# Tuning a helical minibinder against E. coli TrbB

The starting design was a 63-residue, three-helix minibinder that laid its first two helices against Protein TrbB from Escherichia coli. All structures and binding effects described here were computed, not measured.

Target sequence: RDEIERLWNPQGMATQPAQPAAGTSARTAKPAPRWFRLSNGRQVNLADWKVVLFMQGHCPYCHQFDPVLKQLAQQYGFSVFSYTLDGQGDTAFPEALPVPPDVMQTFFPNIPVATPTTFLVNVNTLEALPLLQGATDAAGFMARVDTVLQMYGGKKGAK

Starting binder: QKEEVVLSMFRSTFEYLERYLRNGKISREEAREYLEFMLDFMDVLDDEEFRRKIEEFREYLRQ

In silico complex, binder last:
Amino acid sequence: RDEIERLWNPQGMATQPAQPAAGTSARTAKPAPRWFRLSNGRQVNLADWKVVLFMQGHCPYCHQFDPVLKQLAQQYGFSVFSYTLDGQGDTAFPEALPVPPDVMQTFFPNIPVATPTTFLVNVNTLEALPLLQGATDAAGFMARVDTVLQMYGGKKGAK
Amino acid sequence: QKEEVVLSMFRSTFEYLERYLRNGKISREEAREYLEFMLDFMDVLDDEEFRRKIEEFREYLRQ
């Protein structure tokens, strides 16, 4: 008896077709734009950007940084996907998933693995931008976001 | 090319997510948030079969 197999294919029989919500399509409800003004005056939509965090439960710098990141994600409205390298989450990200090997190879191909490490990923272009290795406070993190997004926008929208 | 790399990572992550959920290490709500994260990329990734797989699992977790 496999509870997981039941969870994934609960019945083999067709379920009732989903009824559409009255007057709206809930499956396409996207967050409102989260406009963020860079220090150079340009604006970016933070809803287009996701943060990927690499952490460990046995990581003192992660314990300092991870709550800061969680708070900033709530404050600015960006999402964080957390991976753990040692199989343990922490208080801020108890849900951190063990990192698959192909994820590690993609994000750390020839650079030292360190935690905490963050990347910004654009949902439309699929580009992953290194954001920060190590801990910082809230102002330091947002200054880093500002710098990285200015460098990215300069390359993409240079006129 | 980037699309195939991201899809591969999402498939690997999805398997680990299922394992964590089975082992009680992640709640249904937390797993659903990760599925929503992946879904935001699926318009660009253009893999209808995997998108449906994610959506069906997310809907199952809502019950």

Binder helix 1 ran from the target's Leu126, past a helix carrying Asp102 and Val103, to the loop around Pro98. Helix 2 set Tyr34, Phe37 and Phe41 along a strand surface that included the target's Phe81, Lys50 and Val121. Helix 3 made no lasting contact. Each variant was compared with the reference, meaning the best design up to that point.

## 1. R22L

R22L left predicted binding about the same and was not kept. Neither arginine nor leucine at this helix 1 position held a contact with the target. A salt bridge appeared elsewhere, between binder Glu36 and target Arg27, without evident benefit.

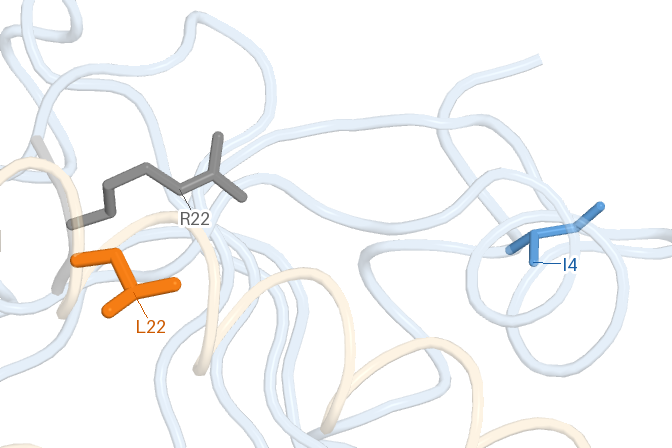
R22L near target Ile4, with the old side chain in gray, the new one in orange and the target in blue. These views use one predicted model apiece and draw its polar contacts as dashes; the discussion ignores those that don't recur across predictions.

## 2. Y34F

Y34F came out level in the prediction, so the reference stood. In helix 2, Tyr34 had hydrogen-bonded to target Ser82 and the Glu95 backbone. Phenylalanine, lacking the hydroxyl, lost those bonds but stayed against target Phe81 as the binder shifted. The bonds may have been worth little overall, since a polar group must give up water to form them.

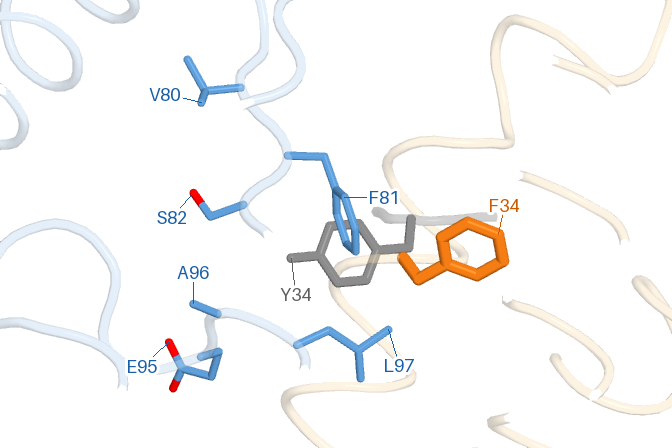
Y34F among target Phe81, Ser82, Glu95 and Leu97.

## 3. K53R

K53R was predicted to weaken binding and was dropped. Neither side chain engaged the target from this helix 3 site. The binder nevertheless moved, pulling its Lys2 and Glu3 off target Leu126 and bringing its Val5 onto target Thr106 and Phe107. The contacts do not explain why so mild a swap had this effect.

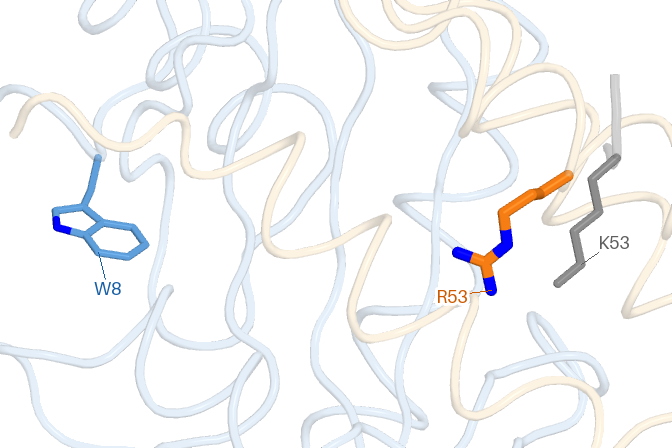
K53R shown with target Trp8.

## 4. V5Q, M9K, R22Y and K53L

With V5Q, M9K, R22Y and K53L together, the modelled interaction got weaker, and the set was discarded. Binder Met9 had nestled against target Asp102, Val103, Thr106 and Phe107. Lysine gained a hydrogen bond to Thr106 but lost Phe107, and its charge may have been costly on that largely nonpolar patch.

Binder Gln5 lost valine's glancing contact with target Thr106, Tyr22 reached target Ile4 and Leu7, and Leu53 stayed out of the interface. No one mutation can be blamed.

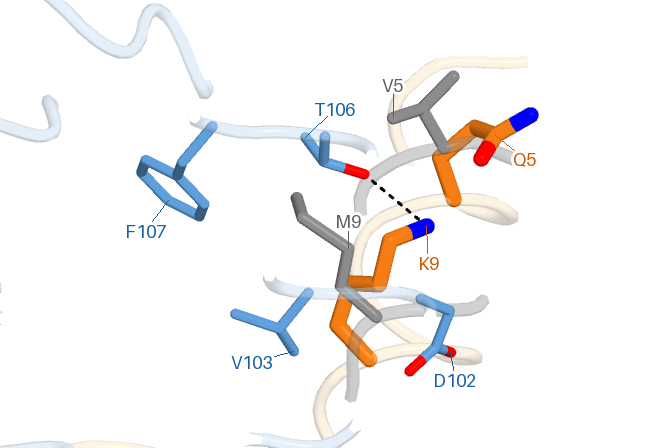
M9K and V5Q beside target Asp102, Val103, Thr106 and Phe107.

## 5. K2R, M9R, F41T and Y60I

The combination of K2R, M9R, F41T and Y60I came out far behind in the prediction and was rejected. The binder could not be placed reliably, so only the old contacts offer clues. Its Phe41 had covered target Lys50, Val121, Val123 and Leu126, a patch that threonine is probably too small to fill. M9R again put a charge where methionine had packed. Binder Lys2 had paired with target Glu127, while Tyr60 had no stable partner. The changes at positions 9 and 41 are plausible suspects, though neither was isolated.

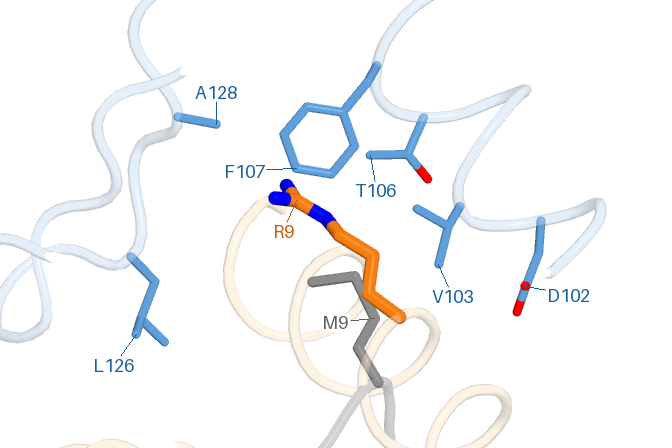
M9R with target Asp102, Val103, Thr106, Phe107, Leu126 and Ala128.

## 6. Y20E and Y34F

Y20E with Y34F was disfavored by the calculation, leaving the starting design as the reference. Binder Tyr20 had rested on target Leu97 and Pro98 and hydrogen-bonded to the Gly87 backbone. Glutamate kept none of this, Phe34 held only target Phe81, and the binder shifted. Because Y34F alone had been neutral, the likelier cause was losing the ring at position 20, perhaps compounded by the missing Tyr34 hydroxyl.

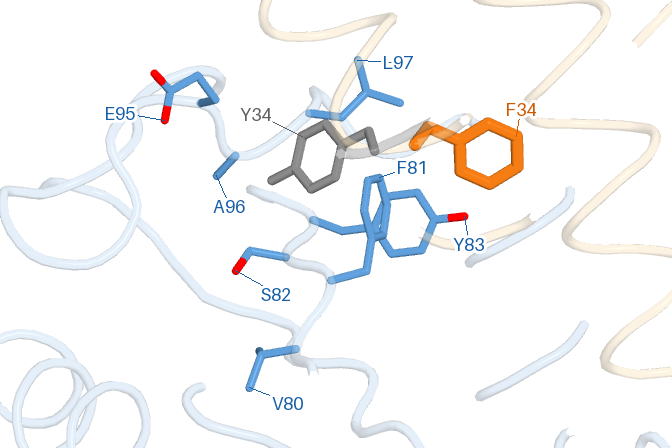
Y34F with target Phe81, Ser82, Tyr83 and Glu95.

## 7. E30N

E30N was predicted to strengthen binding and gave a new reference. In helix 2, binder Glu30 had sat close to target Glu95, putting two negative charges together. Asparagine stayed against Glu95 and hydrogen-bonded to it, as did the backbone of binder Ser27. The gain probably came from replacing a repelling carboxylate with a neutral amide able to donate a hydrogen bond.

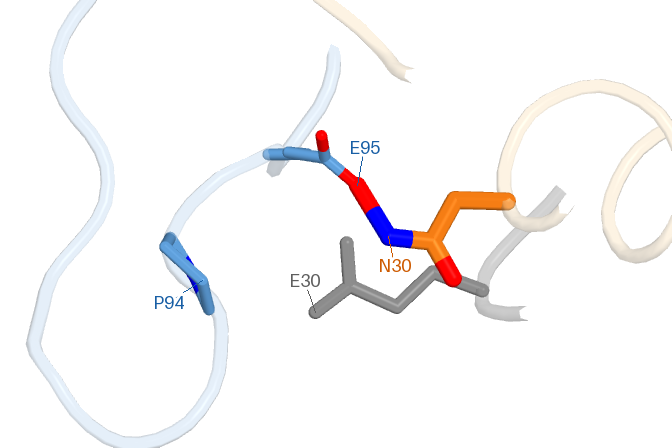
E30N next to target Pro94 and Glu95.

## 8. V6M and R58Y

Adding V6M and R58Y put the design slightly ahead in the prediction, and both were carried forward. Binder Met6 leaned on target Leu126 just as valine had, while position 58 in helix 3 had no settled contact before or after. Binder Tyr20 also picked up target Glu95. The longer methionine may have fitted a little better, but the contacts do not show which mutation helped.

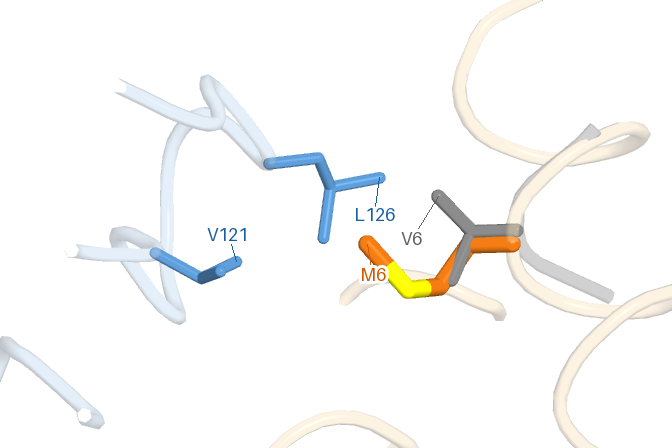
V6M near target Val121 and Leu126.

## 9. S8A and T13S

S8A with T13S made no real difference to the modelled interaction, and neither was kept. Binder Ala8 lost serine's hydrogen bond to target Asp102. Ser13 preserved the bond to target Tyr83 but, without threonine's methyl group, no longer packed against that ring or Phe81. New contacts, including binder Met38 on target Phe81, may have compensated.

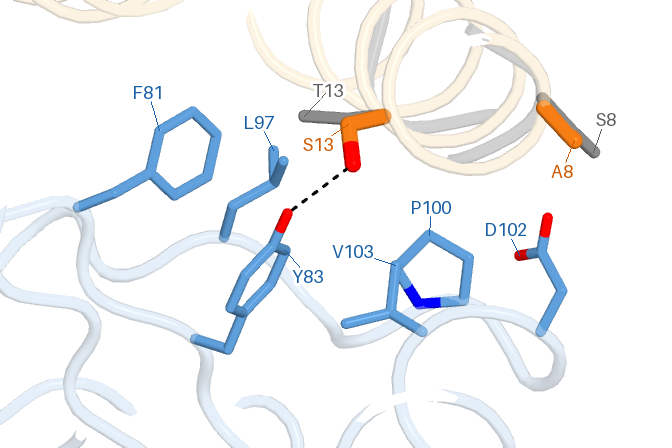
T13S and S8A with target Phe81, Tyr83, Pro100 and Asp102.

## 10. K2R, E3R, M9A and I26L

The variant carrying K2R, E3R, M9A and I26L was favored by the calculation and became the reference. Both arginines maintained contact with target Leu126, and binder Arg2 also lay against target Glu127. Ala9 touched only target Val103, giving up Thr106 and Phe107, while Leu26 in the binder's loop took over isoleucine's contact with target Glu95.

The binder settled differently, adding a hydrogen bond from its Ser27 to target Glu95 and bringing its Phe37 and Met38 onto target Val51 and Phe81, respectively. A smaller residue 9 may have allowed this, and extra positive charge near Glu127 may have helped, but the credit belongs to the whole set.

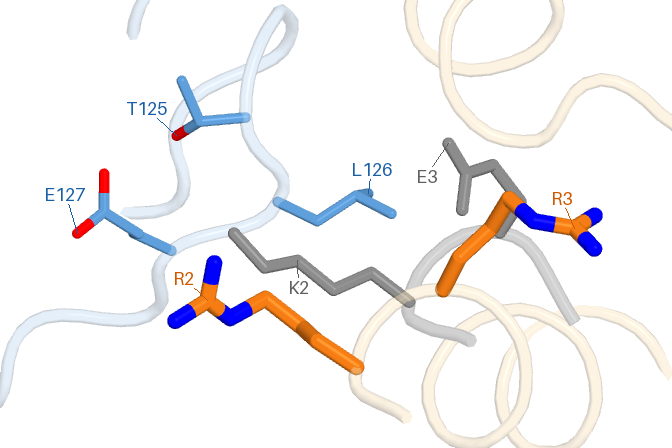
K2R and E3R beside target Thr125, Leu126 and Glu127.

## 11. S12A and Y34F

S12A plus Y34F was about as likely to bind as the reference, by the model, and was set aside. Binder Ala12 lost the hydrogen bond to target Asp102 but sat against it and Pro100. Phe34 gave up its polar contacts while resting on target Phe81 and Leu97. At both sites, nonpolar contact seemed an adequate substitute.

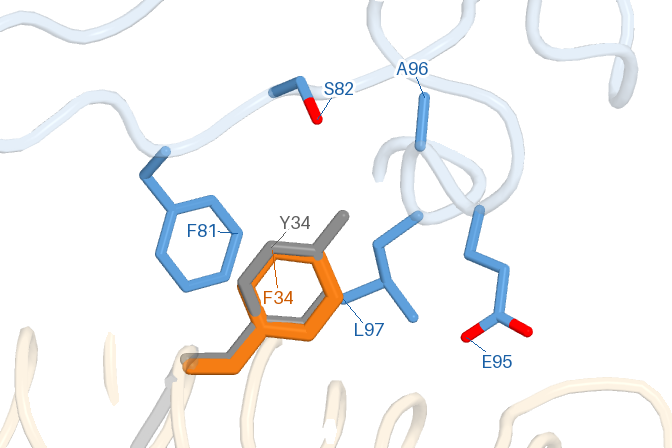
Y34F amid target Phe81, Ser82, Glu95, Ala96 and Leu97.

## 12. Y34Q

Predicted binding held steady with Y34Q, so tyrosine stayed. Glutamine still lay on target Phe81 and bonded to the Glu95 backbone, although the bond to Ser82 disappeared. An aromatic ring was apparently optional here. What every residue tried at this position shared was contact with Phe81.

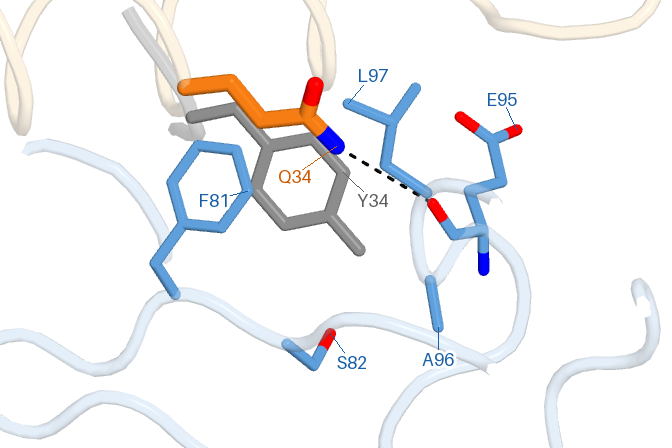
Y34Q with target Phe81, Ser82 and Glu95.

## 13. L39D

The calculation neither favored nor disfavored L39D, which was not adopted. In helix 2, leucine had only grazed target Arg27, whereas aspartate formed a salt bridge with it. Meanwhile, binder Asn30 lost its hydrogen bond to target Glu95. The changes may have cancelled, or the bridge may have added little in competition with water.

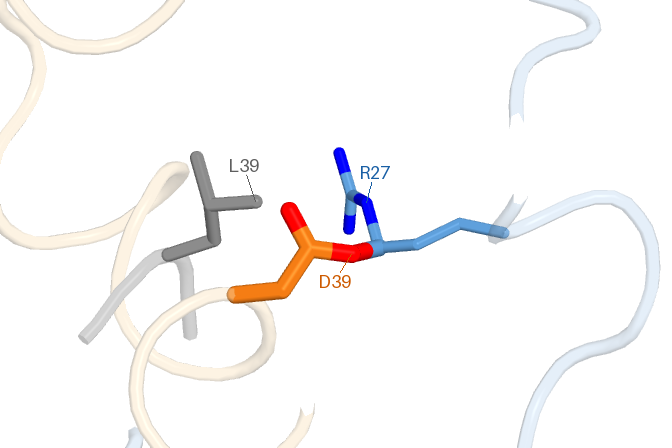
L39D beside target Arg27.

## 14. T13S and N23A

T13S with N23A finished about even in the prediction, and the reference was unchanged. Binder Ser13 again held the hydrogen bond to target Tyr83 while shedding threonine's packing, which suggests that the methyl group was dispensable. Position 23 in helix 1 had no persistent target contact with either side chain.

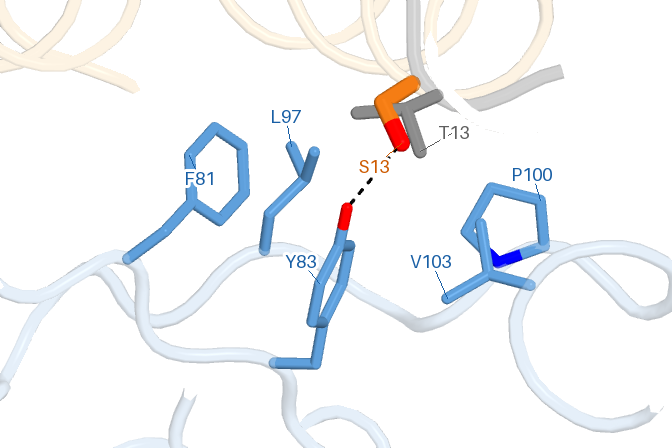
T13S near target Phe81, Tyr83, Leu97, Pro100 and Val103.

## 15. F41M

The modelled interaction got weaker with F41M, so phenylalanine was retained. Methionine still reached target Val121, Val123 and Leu126 but lost Lys50, and binder Arg3 and Met6 came away from Leu126. Being hydrophobic was apparently not enough. The broad, rigid ring probably spanned this patch better than a flexible chain could.

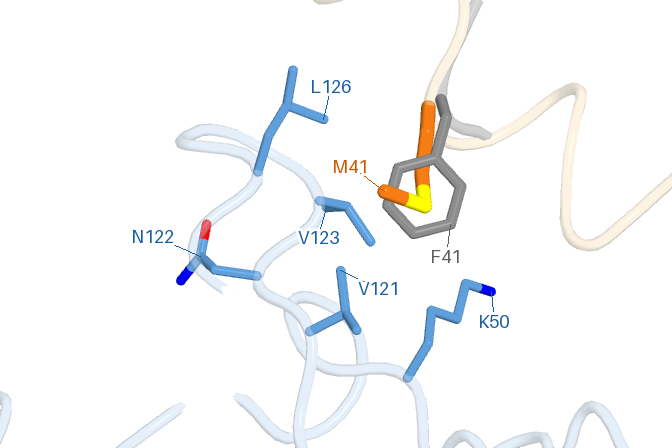
F41M, with the old binder overlaid on the new pose, among target Lys50, Val121, Val123 and Leu126.

## The best design

Variant 10 was the overall best, carrying K2R, E3R, V6M, M9A, I26L, E30N and R58Y. It came out far ahead of the starting design in the prediction, and its interface was modelled with confidence.

Final binder: QRREVMLSAFRSTFEYLERYLRNGKLSRENAREYLEFMLDFMDVLDDEEFRRKIEEFYEYLRQ

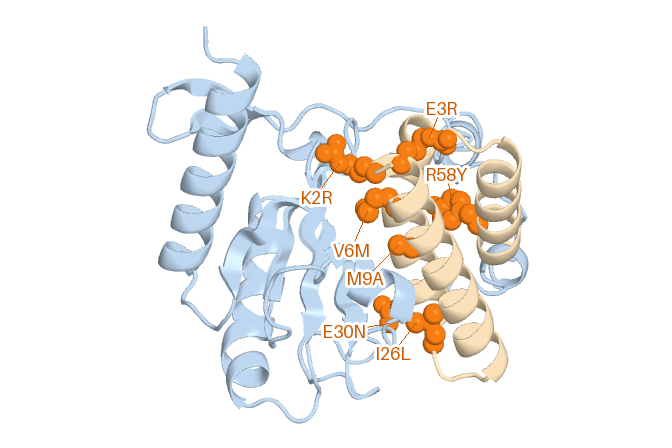
The final complex, with the target in pale blue, the binder in pale orange and side chains that differ from the start as orange spheres.

## What TrbB wants from a binder

The predictions favored two helices presenting a largely nonpolar face. Binder position 41 did best as phenylalanine, spanning target Lys50, Val121, Val123 and Leu126. Less direct evidence supported tyrosine at position 20, against target Pro98. Binder Tyr16 and Phe37 also made broad contacts, and Asp40 paired with target Lys50, but these were never varied.

Opposite target Glu95, the calculation preferred a neutral hydrogen-bond donor, asparagine, at binder position 30. Arginines at 2 and 3, alanine at 9 and leucine at 26 were favored as a group, and methionine at 6 with tyrosine at 58 slightly so. Position 34 accepted tyrosine, phenylalanine or glutamine against target Phe81, and position 13 accepted threonine or serine bonding to target Tyr83. Either hydrogen bond to target Asp102 appeared expendable, and added salt bridges to target Arg27 brought no clear gain.

The predictions argued against an acid at binder position 30, against giving up the ring at 41 and, for unclear reasons, against arginine at 53. Glutamate at 20 and a positive charge at 9 also looked worth avoiding, although they were tried only alongside other mutations.